User: How does this starting nanobody sit on its target, the Macro domain of the uncharacterized Thermotoga maritima protein TM_0508?

Target: AEVRKELEYKGKKIRIVKGDITREEVDAIVNAANEYLKHGGGVAGAIVRAGGSVIQEESDRIVQERGRVPTGEAVVTSAGKLKAKYVIHTVGPVWRGGSHGEDELLYKAVYNALLRAHELKLKSISMPAISTGIFGFPKERAVGIFSKAIRDFIDQHPDTTLEEIRICNIDEETTKIFEEKFSV

Nanobody: QVQLQESGGGLVQAGGSLRLSCAVSGSVSSINSMGWYRQAPGKQREFVASINRRGTTLYRDSVKGRFTISRDNAKNTVYLQMNSLKPEDTAVYYCNARSFGPPPSVLATHYWGQGTQVTVSS

Predicted structure:
């Protein structure tokens, strides 16, 4: 993985990374999930292919137990063969033009991913640009929402064990947009 | 605080049937779903089937149509009816219970039985 930008906010490291999230050596990686936790393509498919079927099996059992995961929410599975200890499955909004609360839902999705890692007392998390792939959320708009959610999380949880928050994307376009526009 | 005890394993010819039982005791009201996993020598433990409080079932693809999970709430017991058994089904079968615990728990707690051996001879 290639670190393209490093920032610090109240003693916490925030890194913009170009790389394959399935190869990240962190306590948890975030999956850009759908509400049914059916991990067929994109980041979700890659995570199951690399980590193994246990991730999908546990996801199916969560949905069996609790029903679908509403947009904005996050749930946790084991990570199978991945180097991470956990996968945090976070459901971001599908972009519908901006009038259906998509900003607030993306904020909630990012915040809840961090909150799951905090509740597990993890030291590090790596997340993709949730909703900016096939869900269509505009990448530039998403950057601001990620920044605000991360800053708000750190402000509201000064005792968190999280030390490093990585924003990890495989493609140059998304990475460059975060590198150029992400600020704290 | 949840205890699980399996029974019903054994040796059976290919094509035969077995019924596994799992009796649950302790804090049973906290259990969100019950299920079965299996582990063959040298392989990872794998999911087989599960059933939630409402009776909704989930099966590993390779056992669908052959295995049936069911639940007797009065007896706090879950069953796995295994029909049309194949040598590939040979494994130690573990009963599993999942409980979410009080909020803000982000992980389900897994409770495991000791396992019961199922051997399918060809």
């Amino acid at each position: 993985a290639e670190v393209r930008k490093e920032l610090e906010y109240k003693g916490k490291k925030i890194r913009i990374v170009k790389g394959d999230i399935t190869r990240e050596e962190v306590d948890a990686i975030v999956n850009a999930a759908n509400e049914y936790l059916k991990h067929g393509g994109g980041v979700a498919g890659a995570i199951v292919r690399a980590g193994g079927s246990v991730i999908q099996e546990e996801s199916d059992r969560i949905v069996q137990e609790r029903g679908r995961v509403p947009t904005g929410e996050a749930v946790v599975t084991s990570a199978g063969k991945l180097k991470a200890k956990y996968v945090i499955h976070t459901v971001g909004p599908v972009w519908r033009g901006g009038s259906h609360g998509e900003d607030e839902l993306l904020y909630k999705a990012v915040y809840n991913a961090l909150l799951r890692a905090h509740e597990l007392k993890l030291k590090s998390i790596s997340m993709p640009a949730i909703s900016t792939g096939i869900f269509g959320f505009p990448k530039e708009r998403a950057v601001g929402i990620f920044s605000k959610a991360i800053r708000d999380f750190i402000d509201q949880h000064p005792d968190t064990t999280l030390e490093e928050i990585r924003i990890c994307n495989i493609d140059e376009e998304t990475t460059k947009i975060f590198e150029e526009k992400f600020s704290v | 605080q949840v205890q699980l005890q399996e029974s019903g394993g054994g040796l059976v010819q290919a094509g035969g049937s077995l019924r596994l039982s799992c009796a649950v005791s302790g804090s049973v009201s906290s259990i969100n779903s019950m299920g079965w996993y299996r582990q063959a020598p040298g392989k990872q433990r794998e999911f087989v089937a599960s059933i939630n409080r409402r009776g909704t079932t989930l099966y590993r693809d390779s056992v669908k149509g052959r295995f049936t999970i069911s639940r007797d709430n009065a007896k706090n017991t879950v069953y796995l009816q295994m029909n049309s058994l194949k040598p590939e089904d040979t494994a130690v079968y573990y009963c599993n219970a999942r409980s979410f615990g009080p909020p803000p728990s982000v992980l389900a707690t897994h409770y495991w039985g000791q396992g019961t051996q199922v051997t399918v001879s060809s």

Reply: Every structure and effect described here is a prediction, with no binding measurements behind it. Numbering runs sequentially along each chain and follows no antibody scheme.

The nanobody lies against a target helix carrying E57, D60, R61, I62, Q64, E65 and R66. Binder S33, Y37 and N96 hydrogen-bond to target R61, while S50, N52 and T56 of CDR2 do so to target Q64. Salt bridges join binder R60 to target E57 and binder R98 to target E65. CDR3 also reaches a largely hydrophobic target patch around V76, Y86 and L120.

User: What does V106G do?

Reply: Binder V106, in CDR3, rests against target R116, E119 and L120. With glycine, predicted affinity falls sharply, so the starting sequence remains the working design. The mutant has no reliable placement on the target. Removing the side chain probably costs hydrophobic contact and loosens the loop.

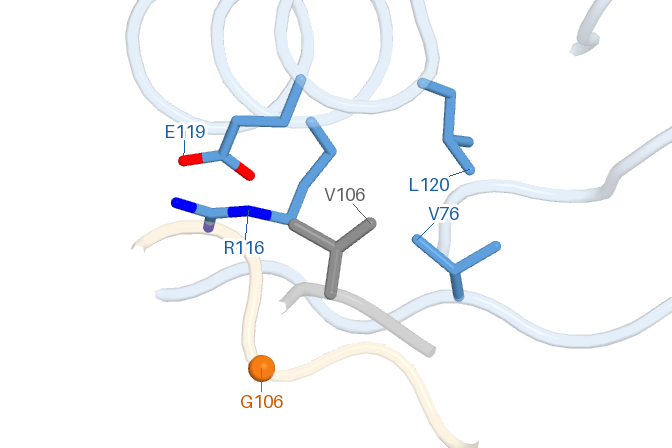
V106G is shown near target V76, R116, E119 and L120, with the old residue gray, the new one orange and the target's residues blue. Throughout, dashed lines are the polar contacts of just the one model drawn; some don't hold up in repeat predictions, and the text doesn't count them.

User: And T57L?

Reply: Binder T57, in CDR2, only grazes target Q64. Predicted affinity rises, and T57L joins the working design. Leucine makes the same marginal contact, so the contacts do not explain the gain.

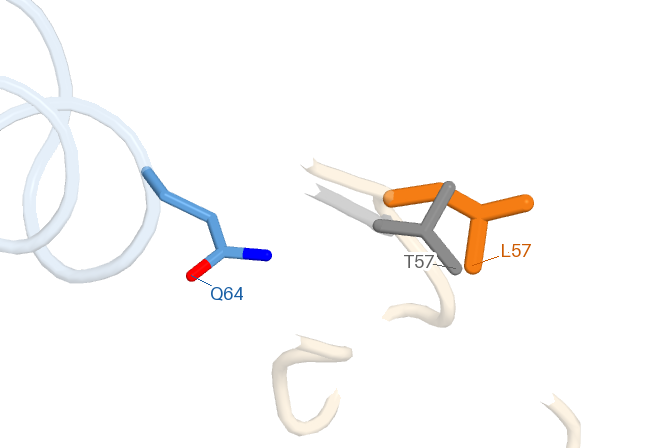
T57L is shown beside target Q64.

User: What happens with R98N?

Reply: In CDR3, R98 lies against target R61 and E65, forming its salt bridge with E65 despite the nearby positive charge of R61. The substitution brings a large fall in predicted affinity and is dropped. No dependable binding arrangement emerges, perhaps because short, neutral asparagine replaces neither arginine's reach nor its charge.

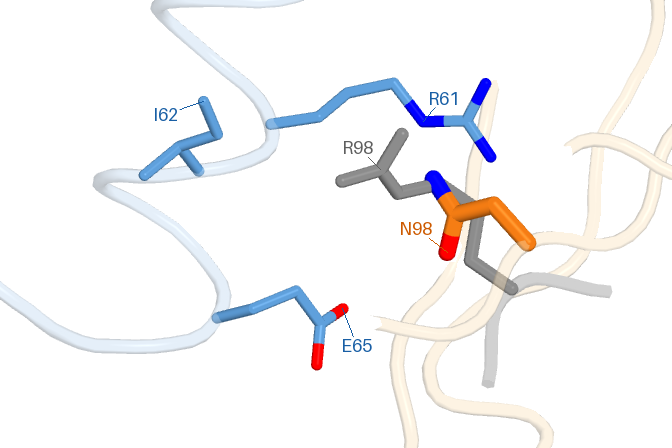
R98N appears with target R61, I62 and E65.

User: How about S50R?

Reply: S50, in CDR2, hydrogen-bonds to target Q64 through both backbone and side chain. Predicted affinity falls steeply, and serine stays. The mutant's position on the target is uncertain. Arginine is probably too large here, and its charge may repel target R61.

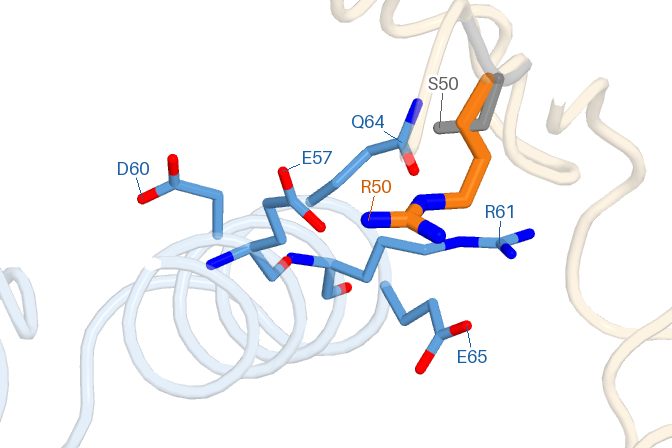
S50R is overlaid on the working design's pose, near target E57, D60, R61, Q64 and E65.

User: What about S33K?

Reply: S33, in CDR1, hydrogen-bonds to target R61 and E65 and sits snugly against E65. Here predicted affinity falls a long way, so lysine is not kept. The complex cannot be modelled with confidence. Although lysine could in principle pair with E65, it likely crowds the site and puts a positive charge beside R61.

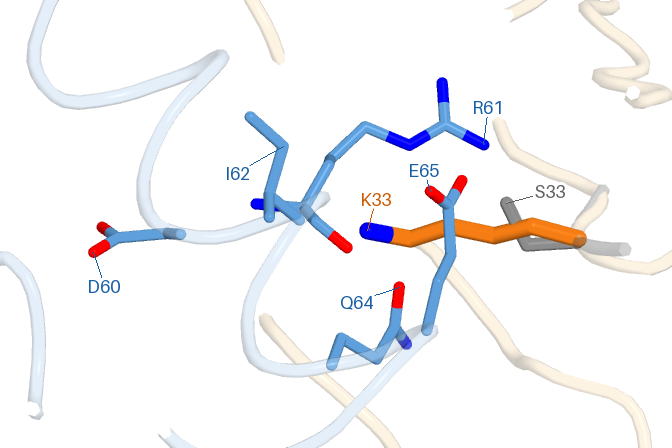
S33K is overlaid on the working design's pose, near target residues including R61, Q64 and E65.

User: And S33R?

Reply: This replaces the same serine, with its bonds to target R61 and E65. Predicted affinity again falls sharply, and S33 remains. There is no trustworthy pose here either, which suggests that long, positive side chains cannot stand in for this small hydroxyl group.

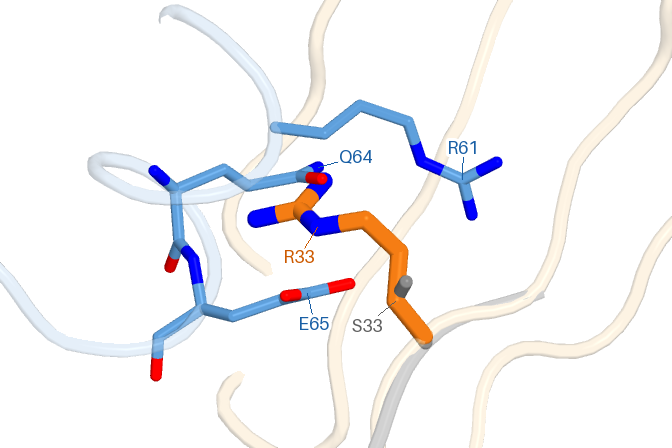
S33R is overlaid on the working design's pose, beside target R61, Q64 and E65.

User: What does F100W do?

Reply: F100, in CDR3, leans on target E65 and R66. Predicted affinity rises greatly, and the working design now carries T57L and F100W. Tryptophan lies against target I62 and R66 and hydrogen-bonds to E65. The gain plausibly comes from its broader ring system and its ring NH, a donor that phenylalanine lacks.

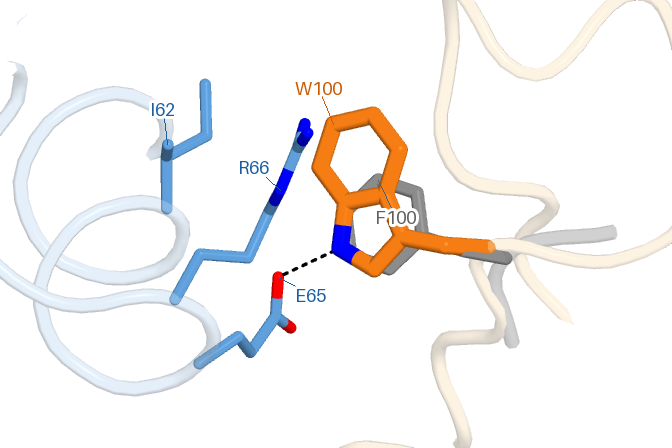
F100W is shown with target I62, E65 and R66.

User: How does T56N fare?

Reply: T56, in CDR2, touches target Q64 and hydrogen-bonds to it through the binder's backbone. Predicted affinity is essentially unchanged, so the working design keeps threonine. Asparagine loses the packing but preserves the backbone bond, suggesting that this packing contributes little.

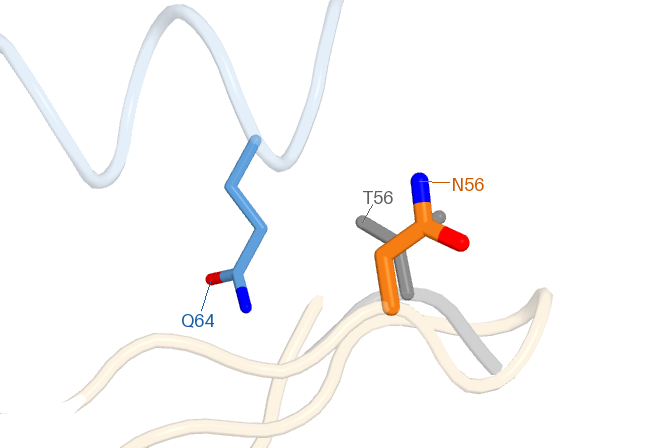
T56N appears next to target Q64.

User: What about S105P?

Reply: S105, in CDR3, has no consistent contact with the target. Proline makes predicted affinity fall heavily and is left out. It brushes target R66, the nanobody shifts, and binder W100 loses its contact with target I62. Proline's constrained backbone may bend the loop away from its earlier fit.

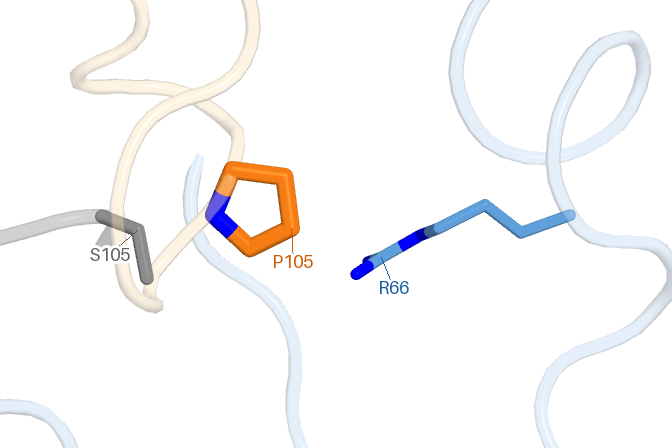
S105P is shown near target R66, with the earlier binder overlaid on the new pose.

User: What happens with W100E?

Reply: Binder W100 contacts target I62 and R66 and hydrogen-bonds to E65. A large fall in predicted affinity follows, so tryptophan stays. Glutamate loses those interactions and sets a negative charge near target E65, both likely penalties. Framework F47 gains a backbone hydrogen bond to target E57, which apparently does not compensate.

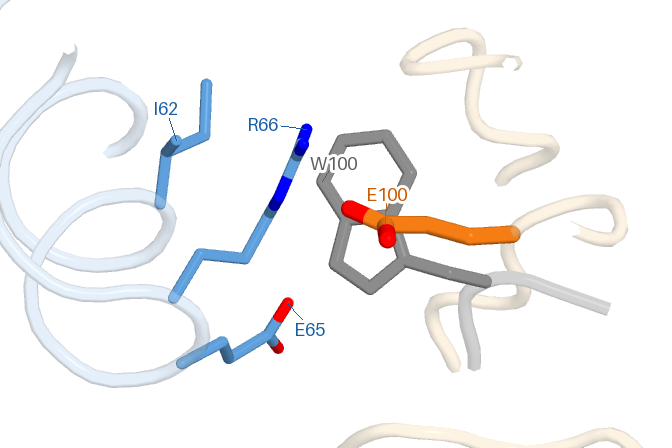
W100E is shown with target I62, E65 and R66.

User: And R98D?

Reply: Binder R98 still lies along target R61 and forms its salt bridge with E65. Predicted affinity falls far below that of the working design, which retains arginine. The mutant finds no convincing placement. Aspartate might seem a partner for R61, but it is short and probably repels E65.

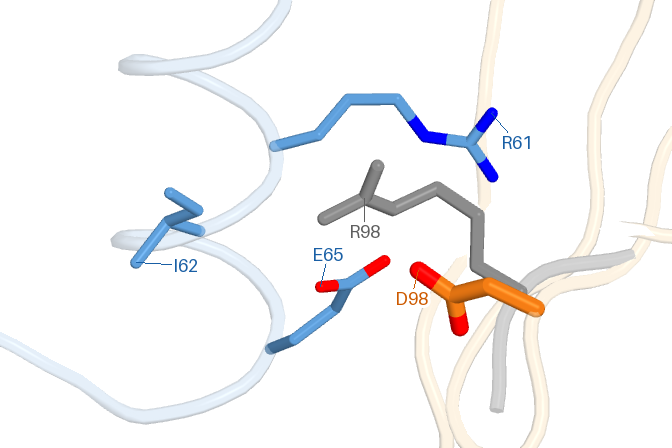
R98D is overlaid on the working design's pose, near target R61, I62 and E65.

User: What does A108P do?

Reply: A108, in CDR3, makes no lasting contact with the target. With proline, predicted affinity rises, and A108P is carried forward alongside T57L and F100W. Proline has no steady contact either, but binder S50 now presses against target R61 and binder W100 against E65, while framework F47 loses its packing against target E57 and R61. The effect looks indirect, perhaps a stiffening of CDR3 in a favorable shape.

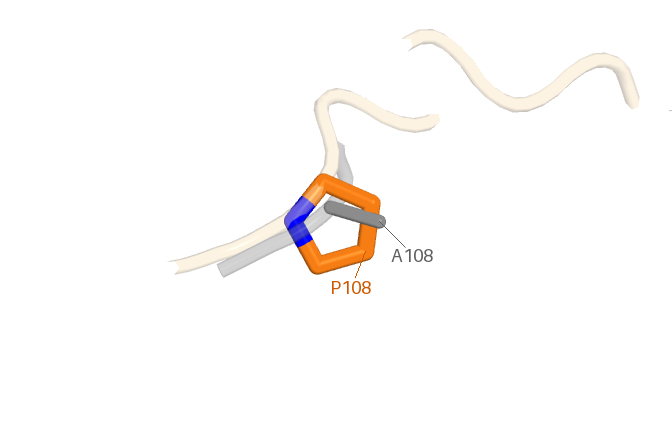
A108P is shown with no target residue close enough to draw.

User: How about V106Y?

Reply: In the working design, V106 nestles against target V76, E119 and L120. Predicted affinity falls steeply, and valine is retained. No reliable pose is found. Tyrosine is probably too bulky, and together with the glycine mutant it suggests a site suited to a modest hydrophobic side chain.

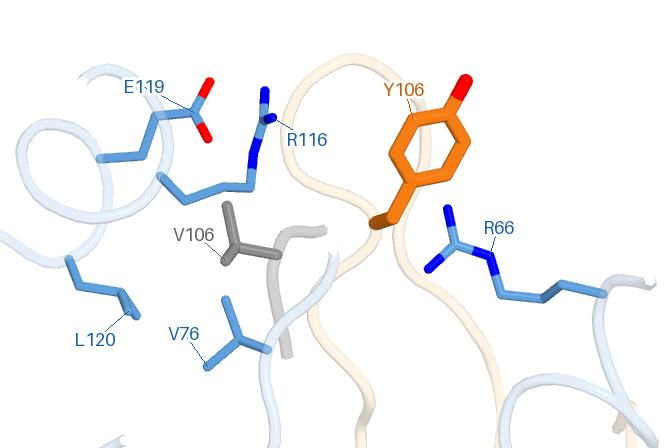
V106Y is overlaid on the working design's pose, near target R66, V76, R116, E119 and L120.

User: What about R98T?

Reply: This removes the arginine that contacts target R61 and pairs with E65. The fall in predicted affinity is large, so R98 stays. Threonine hydrogen-bonds to E65, but the salt bridge is gone. Binder N32 and W100 also lose their packing against E65, as does binder S50 against R61. As with asparagine and aspartate, the likely shortfall is in length and positive charge, though these mutants do not separate the two.

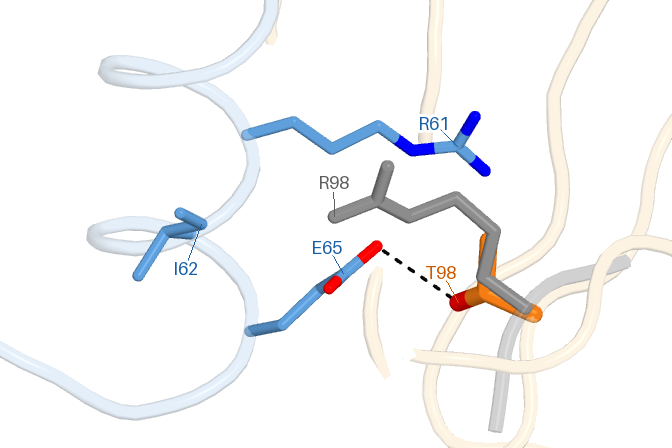
R98T appears with target R61, I62 and E65.

User: And W100Y?

Reply: Binder W100 now lies against target I62, E65 and R66, with its hydrogen bond to E65. Predicted affinity falls, though less drastically than with glutamate, and tryptophan is kept. Tyrosine holds only the R66 contact. Binder F47 returns to target E57 and R61, while binder S50 loses its packing against R61. The smaller ring seemingly cannot span I62 and R66 while also bonding to E65.

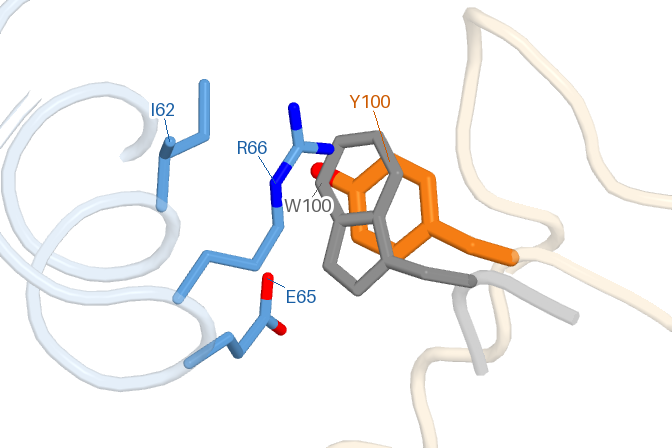
W100Y is shown with target I62, E65 and R66.

User: Which design comes out best overall?

Reply: It is the one carrying T57L, F100W and A108P. Its predicted affinity is far above that of the start, and its interface is modelled with confidence.

Final design: QVQLQESGGGLVQAGGSLRLSCAVSGSVSSINSMGWYRQAPGKQREFVASINRRGTLLYRDSVKGRFTISRDNAKNTVYLQMNSLKPEDTAVYYCNARSWGPPPSVLPTHYWGQGTQVTVSS

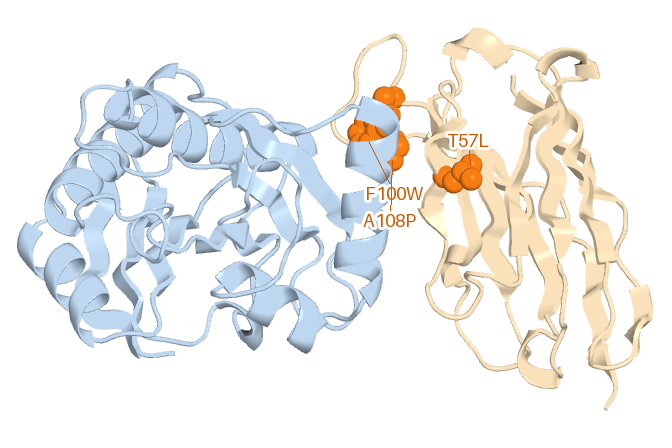
The whole final complex shows the target in pale blue and the binder in pale orange, with side chains that differ from the start as orange spheres.

User: What does this target want from a binder?

Reply: The predictions favor a close fit around target R61, Q64 and E65, plus cover for the neighboring hydrophobic patch. On the binder, that means small hydrogen-bonding serines at 33 and 50, arginine at 98 to pair with target E65, tryptophan at 100 for broad contact and a hydrogen bond, and compact, hydrophobic valine at 106. Binder Y37, N52, R60 and N96 supply further polar contacts, and L58 and L107 add packing, but their preferences are untested. Position 56 bonds through its backbone and accepts threonine or asparagine. Leucine at 57 and proline at 108 are favored despite little or no direct contact.

The predictions disfavor long, positive side chains at binder positions 33 and 50, short replacements at 98, glutamate or smaller rings at 100, glycine or tyrosine at 106, and proline at 105.